User: The target is ADP-ribosylation factor-like protein 2.

Target sequence: MGLLTILKKMKQKEREVRLLMLGLDNAGKTTILKKFNGEDINTISPTLGFNIKTLEHRGFKLNMWDVGGQKSLRSYWRNYFESTDGLIWVVDSADRARLQDCAQELSGLLLEERLAGATLLVFANKQDLPGALSKDAIKEAMELDNIKTHHWCIQGCSAVTGENLLTGIDWLLDDISSRIFTAD

Starting nanobody, numbered sequentially: DVQLVESGGGLVHPGGSLRLSCAASGRTFSIAAMGWFRQAPGKDREFVAAIFRITGSTYYADSVQGRFTISRDNDKNSVYLQMNSLKPEDTAVYYCAALNRRSTSFSPEDLEYWGRGTQVTVSS

Modelled complex:
């Protein structure tokens, strides 16, 4: 039974979507997670910096996995790739110095077979900070237009103010849903 | 390959109401969201309202929040903008726009599909 068939069965019954949120340390992933009004944040492994939040949005049940981004933790990211419907890549828009490292890590993720078929949302986070690069500058610096293997979109946002977080999630859900509903 | 056709613009006095419509045709299955932008003379095009096709989520500019309501009819591939309590500063050409599922950002510069616009004039 293929992954798309399994996802169709879950969507028909519970509209359940699994989202994996990754990014370098200090990108703001945990702040984004806290900004969503969910019922619980469950810490599964404190030593791995791992958080799960289940929330409902517009009739979808979202299981969001926030995994730590320190360099020593990135080798554990692969433990969470299975069954991922959407990958959220969080970028610190004010951290110009690490943009190339950020782009390299994303490029590696997109080569992973277990993430094939996942929709990619890039959050250009921290737009509230002076000196933050625009989403267009980040798109160019990270060469996102070269991505041909995944449907993707970039959204400028601020985890601190909450600005544009839900519009990004709505796009992500729309693309995931269109893929699940239109697949045979 | 998506065409957007607006209707419903016109002249109205302050405090009045108008209802704008936008019908999409062509490859409408590729549309993730539809919405409205407006452009007053000498000003940049600005966001007004949007609605996502699948989630039904609505978004509004602060200047219209509480006065304008966006709605949709997915079977007709149409969106509607109910504009109440109109003010002279709402005078503009209103453009329907659609977000293609393949679009990589939400900025007006990146939106592929635009209507030709419909004039709304609020004047005493």
């Amino acid at each position: 039974m293929g992954l798309l068939t399994i996802l169709k069965k879950m969507k028909q019954k519970e509209r359940e979507v699994r989202l994996l949120m990754l990014g370098l340390d200090n990108a703001g992933k945990t702040t984004i997670l806290k900004k969503f009004n969910g019922e619980d944040i469950n810490t599964i492994s404190p030593t791995l910096g791992f958080n799960i939040k289940t929330l409902e949005h517009r009739g979808f049940k979202l299981n969001m996995w926030d995994v730590g981004g320190q360099k020593s933790l990135r080798s554990y990211w692969r433990n969470y790739f299975e069954s991922t419907d959407g990958l959220i890549w969080v970028v610190d828009s004010a951290d110009r110095a690490r943009l190339q490292d950020c782009a390299q890590e994303l490029s590696g993720l997109l080569l992973e077979e277990r993430l094939a078929g996942a929709t990619l949302l890039v959050f250009a986070n921290k737009q509230d900070l002076p000196g933050a690069l625009s989403k267009d500058a980040i798109k160019e610096a990270m060469e996102l237009d070269n991505i041909k293997t995944h449907h993707w979109c970039i959204q400028g946002c601020s985890a601190v103010t909450g600005e544009n977080l839900l519009t990004g999630i709505d796009w992500l859900l729309d693309d995931i849903s269109s893929r699940i509903f239109t697949a045979d | 390959d998506v065409q957007l056709v607006e209707s419903g613009g016109g002249l109205v006095h302050p405090g009045g109401s108008l209802r704008l419509s936008c019908a999409a045709s062509g490859r409408t299955f590729s549309i993730a969201a539809m919405g409205w932008f407006r452009q007053a003379p000498g000003k940049d095009r600005e966001f007004v309202a949007a609605i996502f096709r699948i989630t039904g989520s609505t978004y509004y500019a602060d200047s219209v929040q509480g006065r304008f309501t966006i709605s949709r009819d997915n079977d007709k591939n149409s969106v509607y903008l109910q504009m109440n309590s109109l003010k002279p500063e709402d005078t503009a050409v209103y453009y329907c726009a659609a977000l293609n599922r393949r679009s990589t950002s939400f900025s007006p510069e990146d939106l592929e599909y635009w209507g030709r616009g419909t004039q709304v004039t609020v004047s005493s």

Model: All the structures and changes in binding discussed here come from computation, not measurement.

User: Does binding survive T55S/F106K intact?

Model: No, it is predicted to weaken sharply, with no reliable pose. The binder's Thr55, in CDR2, packs against the target's Arg58, Asp170 and Leu173 and hydrogen-bonds to Asp170. Phe106, in CDR3, rests on the target's Cys153, Gln155, Thr167 and Trp171. Lysine probably suits that largely nonpolar patch poorly, though either replacement could be responsible.

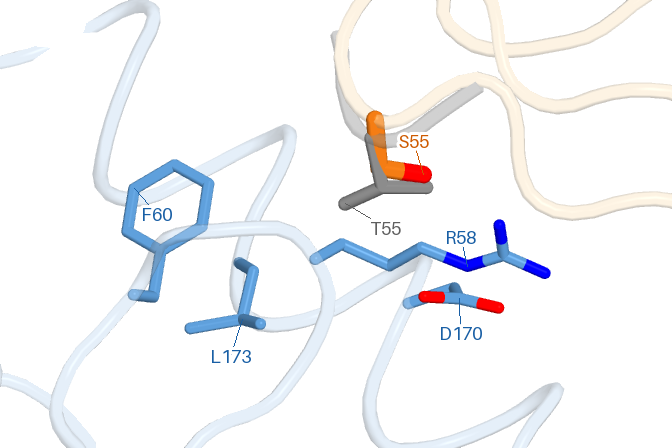
T55S overlaid on the earlier pose near target Arg58, Asp170 and Leu173, with the old side chain gray, the new one orange and target residues blue. Each close-up shows one of several predicted models, with close polar atoms joined by dashes; the text follows the consensus of the predictions, so the two can differ.

User: Could T104Y weaken the interaction with the target?

Model: Yes, the predicted loss is large. Thr104 in CDR3 lies against the target's Trp152 and forms a backbone-to-backbone hydrogen bond with Ile154. The mutant has no convincing pose, perhaps because a bulky ring cannot fit where the backbones run so close.

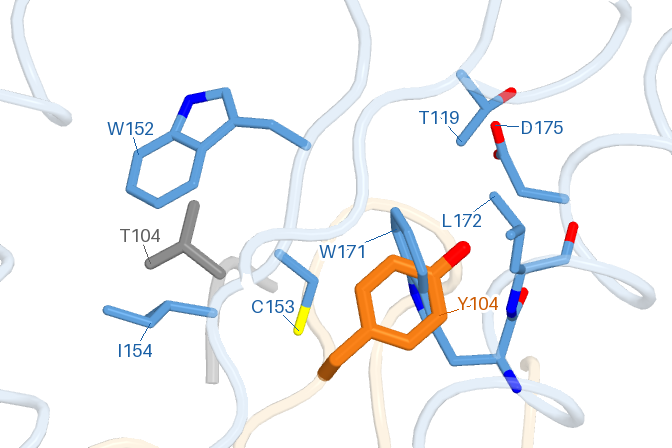
T104Y overlaid on the earlier pose near target Trp152 and Ile154.

User: For binding to the target, is R101K/F106S an upgrade or a downgrade?

Model: A major downgrade in the prediction, which finds no dependable pose. Arg101 in CDR3 forms a salt bridge with the target's Asp174 and a hydrogen bond with Ser178. Lysine keeps the charge with fewer hydrogen-bond donors, while serine at 106 removes most of the surface that meets target Trp171. Their effects cannot be separated.

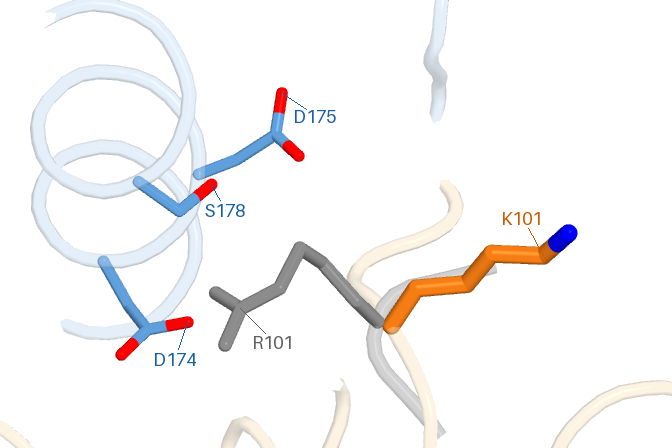
R101K overlaid on the earlier pose near target Asp174 and Ser178.

User: Can you tell me whether T104S/F106Y improves affinity?

Model: No, predicted affinity drops steeply, and the pose is uncertain. Serine removes a methyl group beside the target's Trp152, and tyrosine adds a hydroxyl to the ring that packs against target Cys153 and Trp171. Both sites may be snug, but neither replacement can be singled out.

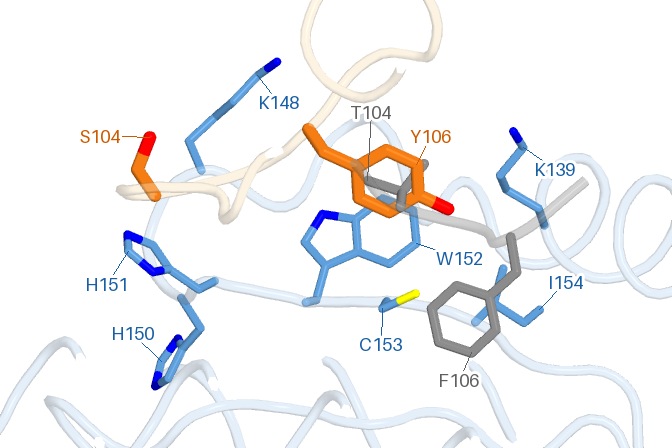
T104S/F106Y overlaid on the earlier pose near target Trp152, Cys153 and Ile154.

User: I'm tempted to drop F106T. Would that mean missing a better binder?

Model: No, drop it; computed binding declines greatly, without a trustworthy pose. This lone replacement shows that position 106 matters in itself. Threonine is probably too short and polar to cover the target's Cys153, Thr167 and Trp171 as phenylalanine does.

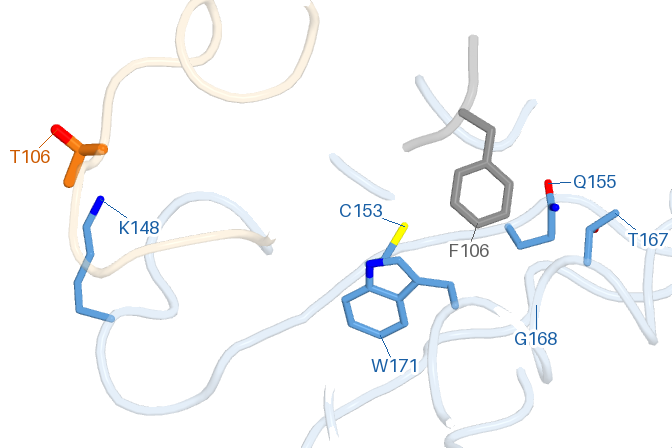
F106T overlaid on the earlier pose near target Cys153, Thr167 and Trp171.

User: Does binding come through S105R intact?

Model: No, it is expected to weaken severely. Ser105 in CDR3 touches the target's Lys135 and hydrogen-bonds to it. No clear pose emerges for arginine, which plausibly crowds the site and puts one positive charge beside another.

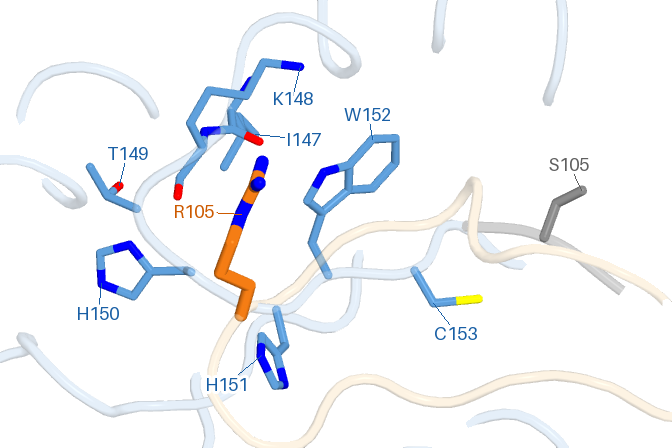
S105R overlaid on the earlier pose near target His151, Trp152 and Cys153.

User: Could R53E/Y59V weaken the interaction?

Model: Yes, it is predicted to, and the pose is unreliable. Both positions are in CDR2. Arg53 only grazes the target's Asp174, which glutamate might repel. Tyr59 packs against target Leu166, Thr167 and Asp170, hydrogen-bonding to the backbone of the first two and to Asp170. Valine has neither that reach nor a hydroxyl, but either replacement may contribute.

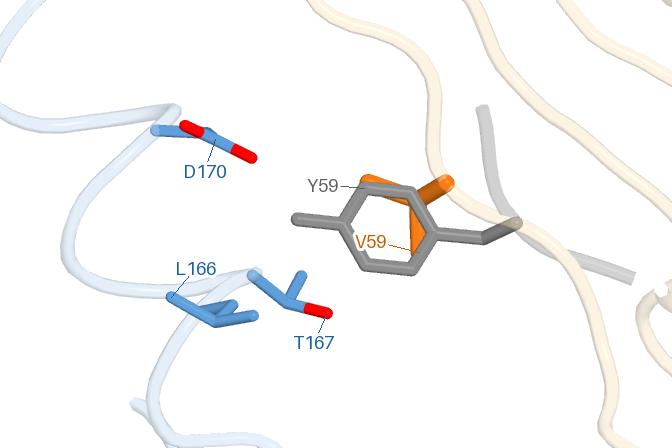
Y59V with target Leu166, Thr167 and Asp170.

User: Is Y59G an upgrade or a downgrade?

Model: A large predicted downgrade, with no credible pose. Glycine removes the whole side chain, so the ring's packing and the hydroxyl's hydrogen bonds around the target's Leu166, Thr167 and Asp170 probably form an important anchor.

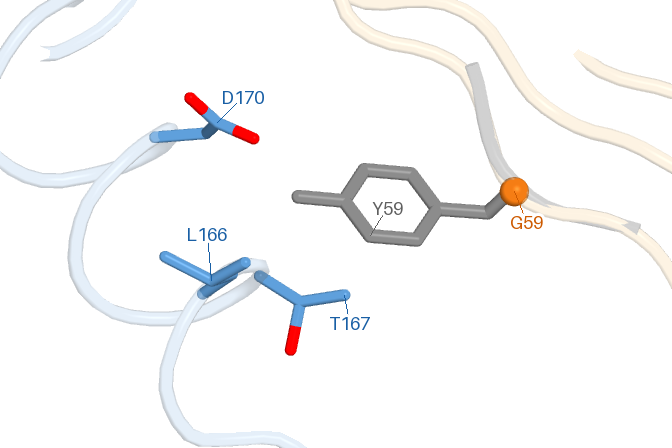
Y59G overlaid on the earlier pose near target Leu166, Thr167 and Asp170.

User: Does F52Y improve affinity for the target?

Model: No, modelled affinity falls a long way. Phe52 in CDR2 sits against the target's Asp170 and Trp171. With no dependable pose for the mutant, I can only infer that the added hydroxyl lacks room or is buried without a partner.

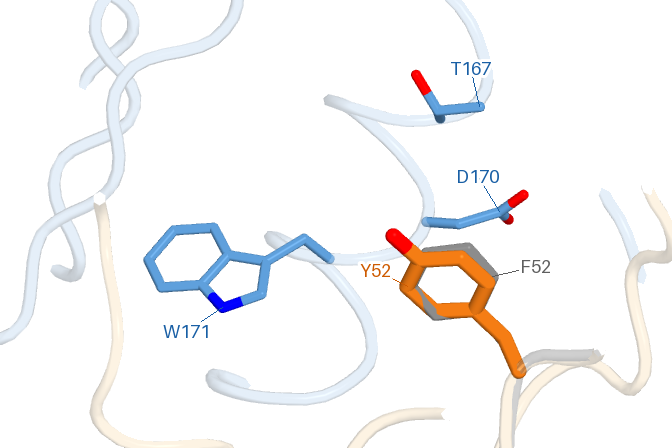
F52Y overlaid on the earlier pose near target Asp170 and Trp171.

User: Would dropping R101H/F106L mean missing a better binder?

Model: Yes, keep it; it is predicted to bind better and becomes the working design. Leu106 retains phenylalanine's contacts with the target's Cys153, Gln155, Thr167 and Trp171, suggesting that this patch needs nonpolar bulk without requiring a ring. His101 gives up the links to target Asp174 and Ser178 and makes a backbone hydrogen bond to Trp171. These contacts do not clearly explain the gain or show which replacement supplies it.

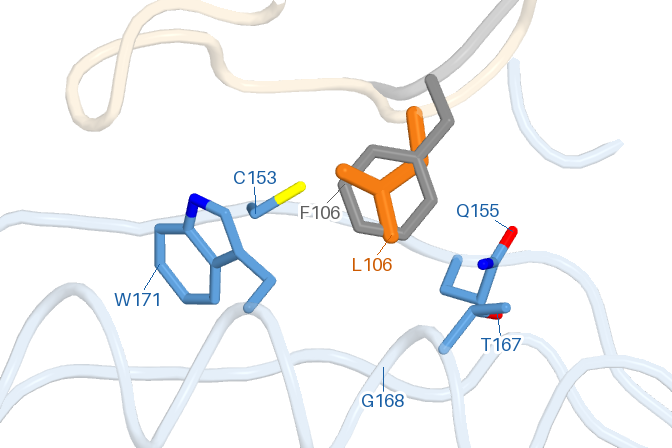
F106L with target Cys153, Gln155, Thr167 and Trp171.

User: Does the working design's binding survive G56Y/S105G intact?

Model: No, it weakens in the prediction. Gly56 in CDR2 scarcely meets the target's Arg58, whereas Tyr56 makes a backbone hydrogen bond to it. Gly105, however, loses serine's hydrogen bond to target Lys135. Elsewhere, Thr55 loses its packing and hydrogen bond with target Asp170, and Leu106 leaves Gln155. Both loops seem disturbed, so the blame cannot be assigned.

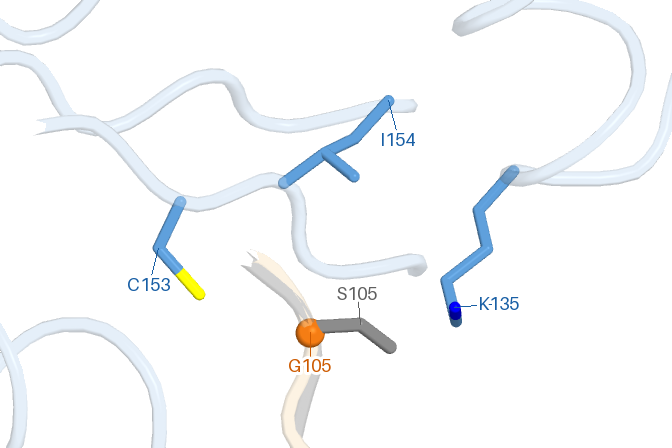
S105G with target Lys135, Cys153 and Ile154.

User: Could S105E weaken the interaction?

Model: Yes, it is expected to weaken it greatly, leaving no reliable pose. Glutamate might seem a natural partner for the target's Lys135, which Ser105 hydrogen-bonds to. Since both charges fare badly here, the likelier constraint is room for only a small side chain.

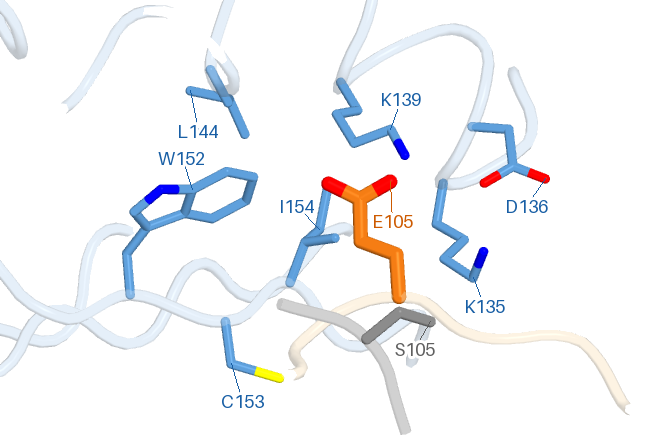
S105E overlaid on the earlier pose near target Lys135, Asp136 and Lys139.

User: Is T55I an upgrade or a downgrade?

Model: A predicted upgrade, and it joins R101H/F106L in the working design. Ile55 gives up threonine's hydrogen bond to the target's Asp170 and its contact with Arg58. It still packs against Asp170 and Leu173, now reaches Phe60 and Asp174, and makes a backbone hydrogen bond to Asp174. Nonpolar contact with Phe60 and Leu173 probably outweighs the lost bond. The binder's Phe52 also gains contact with target Asp174, and His101 with target His151, while Tyr59 loses its bond to the backbone of target Thr167.

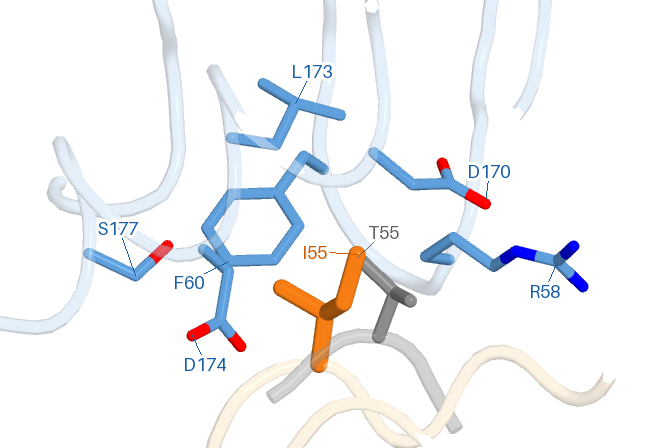
T55I with target Arg58, Phe60, Asp170, Leu173 and Asp174.

User: Can you tell me whether S103Y improves affinity?

Model: No, computed affinity drops heavily, and no pose is convincing. Ser103 in CDR3 only brushes the target's Trp152 and Cys153, so lost contacts explain little. The large ring may clash or reshape the loop.

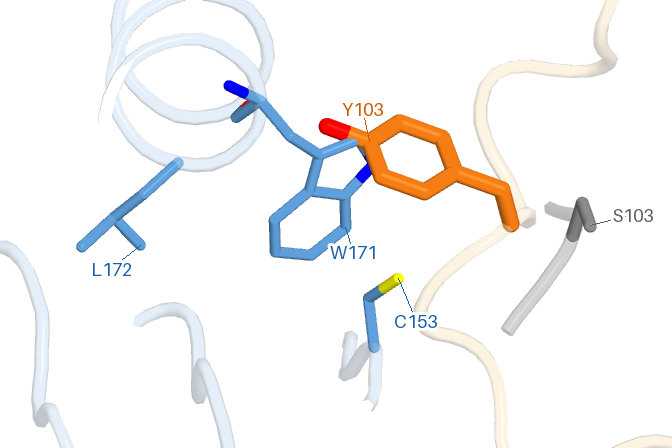
S103Y overlaid on the earlier pose near target Cys153, Trp171 and Leu172.

User: I'm tempted to drop L99V. Would I miss a better binder?

Model: No, predicted binding declines sharply, with the pose in doubt. Leu99 in CDR3 makes only glancing contact with the target's Trp171, which does not account for so large a loss. It may support the loop's shape in a way that shorter valine cannot.

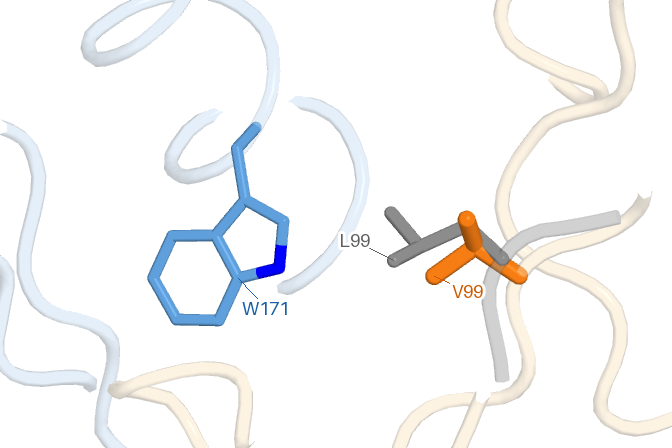
L99V overlaid on the earlier pose near target Trp171.

User: Does binding survive H101Y/T104V intact?

Model: No, it is modelled as weaker. In the working design, His101 contacts the target's His151 and hydrogen-bonds to Asp175; Tyr101 instead makes a backbone hydrogen bond to Trp171. Val104 leaves target Trp152 and Ile154 for Cys153, Gln155, Thr167 and Trp171, and the binder's Arg102 takes over its former contacts. Meanwhile Leu106 loses target Cys153 and Trp171, and Ser105 loses its bond to Lys135. CDR3 appears to slip along the target into a poorer fit, though either replacement could cause that.

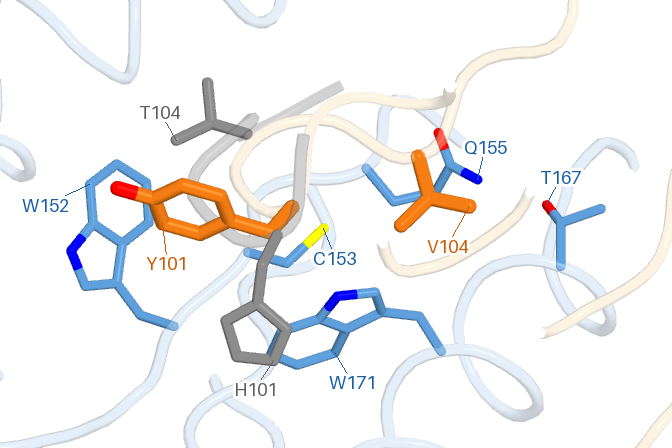
H101Y/T104V, with the old binder overlaid on the new pose near target Trp152, Cys153 and Trp171.

User: Could H101R weaken the interaction?

Model: Unlikely; it is predicted to strengthen it, and it enters the working design. Arginine loses histidine's packing against the target's His151 and its hydrogen bond to Asp175, but keeps a backbone hydrogen bond to His151. It restores the salt bridge with Asp174, bonds to that residue's backbone and rests against Ser178. A long, positive side chain seems to suit this acidic stretch of helix. That suggests, indirectly, that leucine supplied the earlier gain from R101H/F106L.

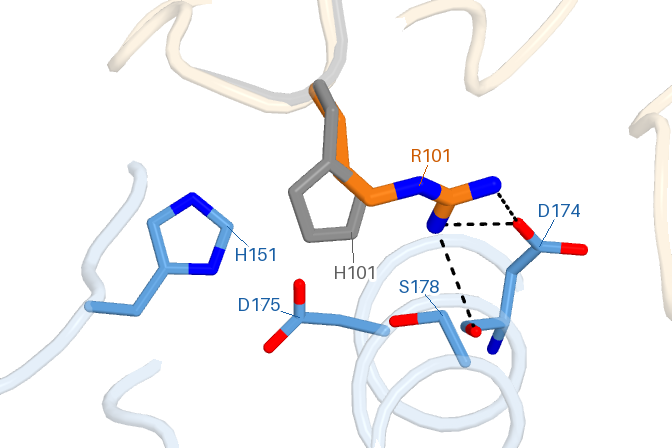
H101R with target His151, Asp174, Asp175 and Ser178.

User: Which design comes out best overall?

Model: With Arg101 restored, it is the starting nanobody plus T55I/F106L: DVQLVESGGGLVHPGGSLRLSCAASGRTFSIAAMGWFRQAPGKDREFVAAIFRIIGSTYYADSVQGRFTISRDNDKNSVYLQMNSLKPEDTAVYYCAALNRRSTSLSPEDLEYWGRGTQVTVSS

It is predicted to bind far better than the start, although its modelled interface carries only moderate confidence.

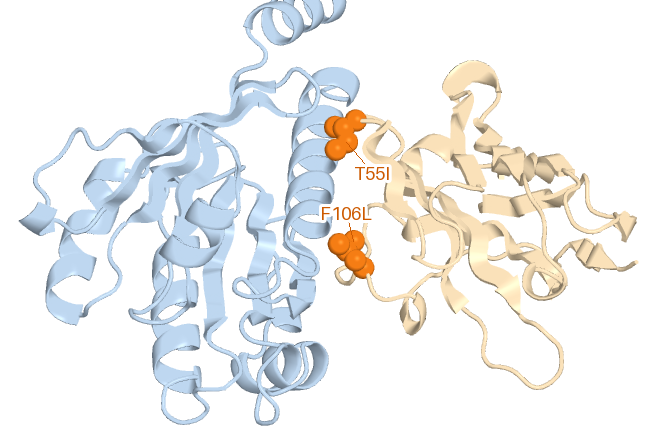
The whole final complex, with the target pale blue, the binder pale orange and side chains that differ from the start as orange spheres.

User: What does this target want from a binder?

Model: The predictions favor nonpolar side chains of the right size around the target's helix from Leu166 to Phe181, backed by well-placed polar bonds. In CDR2, that means Phe52 against target Trp171, Ile55 against Phe60 and Leu173, and Tyr59 bonding to Asp170 and the Leu166 backbone. Ile54 and Ser57 also make contact, but no mutant tests them.

In CDR3, they favor Leu106 on the patch formed by target Cys153, Gln155, Thr167 and Trp171, and Arg101 paired with Asp174. Small polar residues suit the run along the target's strand, with Thr104 bonding to the Ile154 backbone and Ser105 to Lys135.

They disfavor tyrosine at binder positions 52, 103 and 104, long charged side chains at 105, small or polar ones at 106, and removing the ring at 59. They also favor leaving Leu99 alone, since even a residue with little direct contact can matter greatly.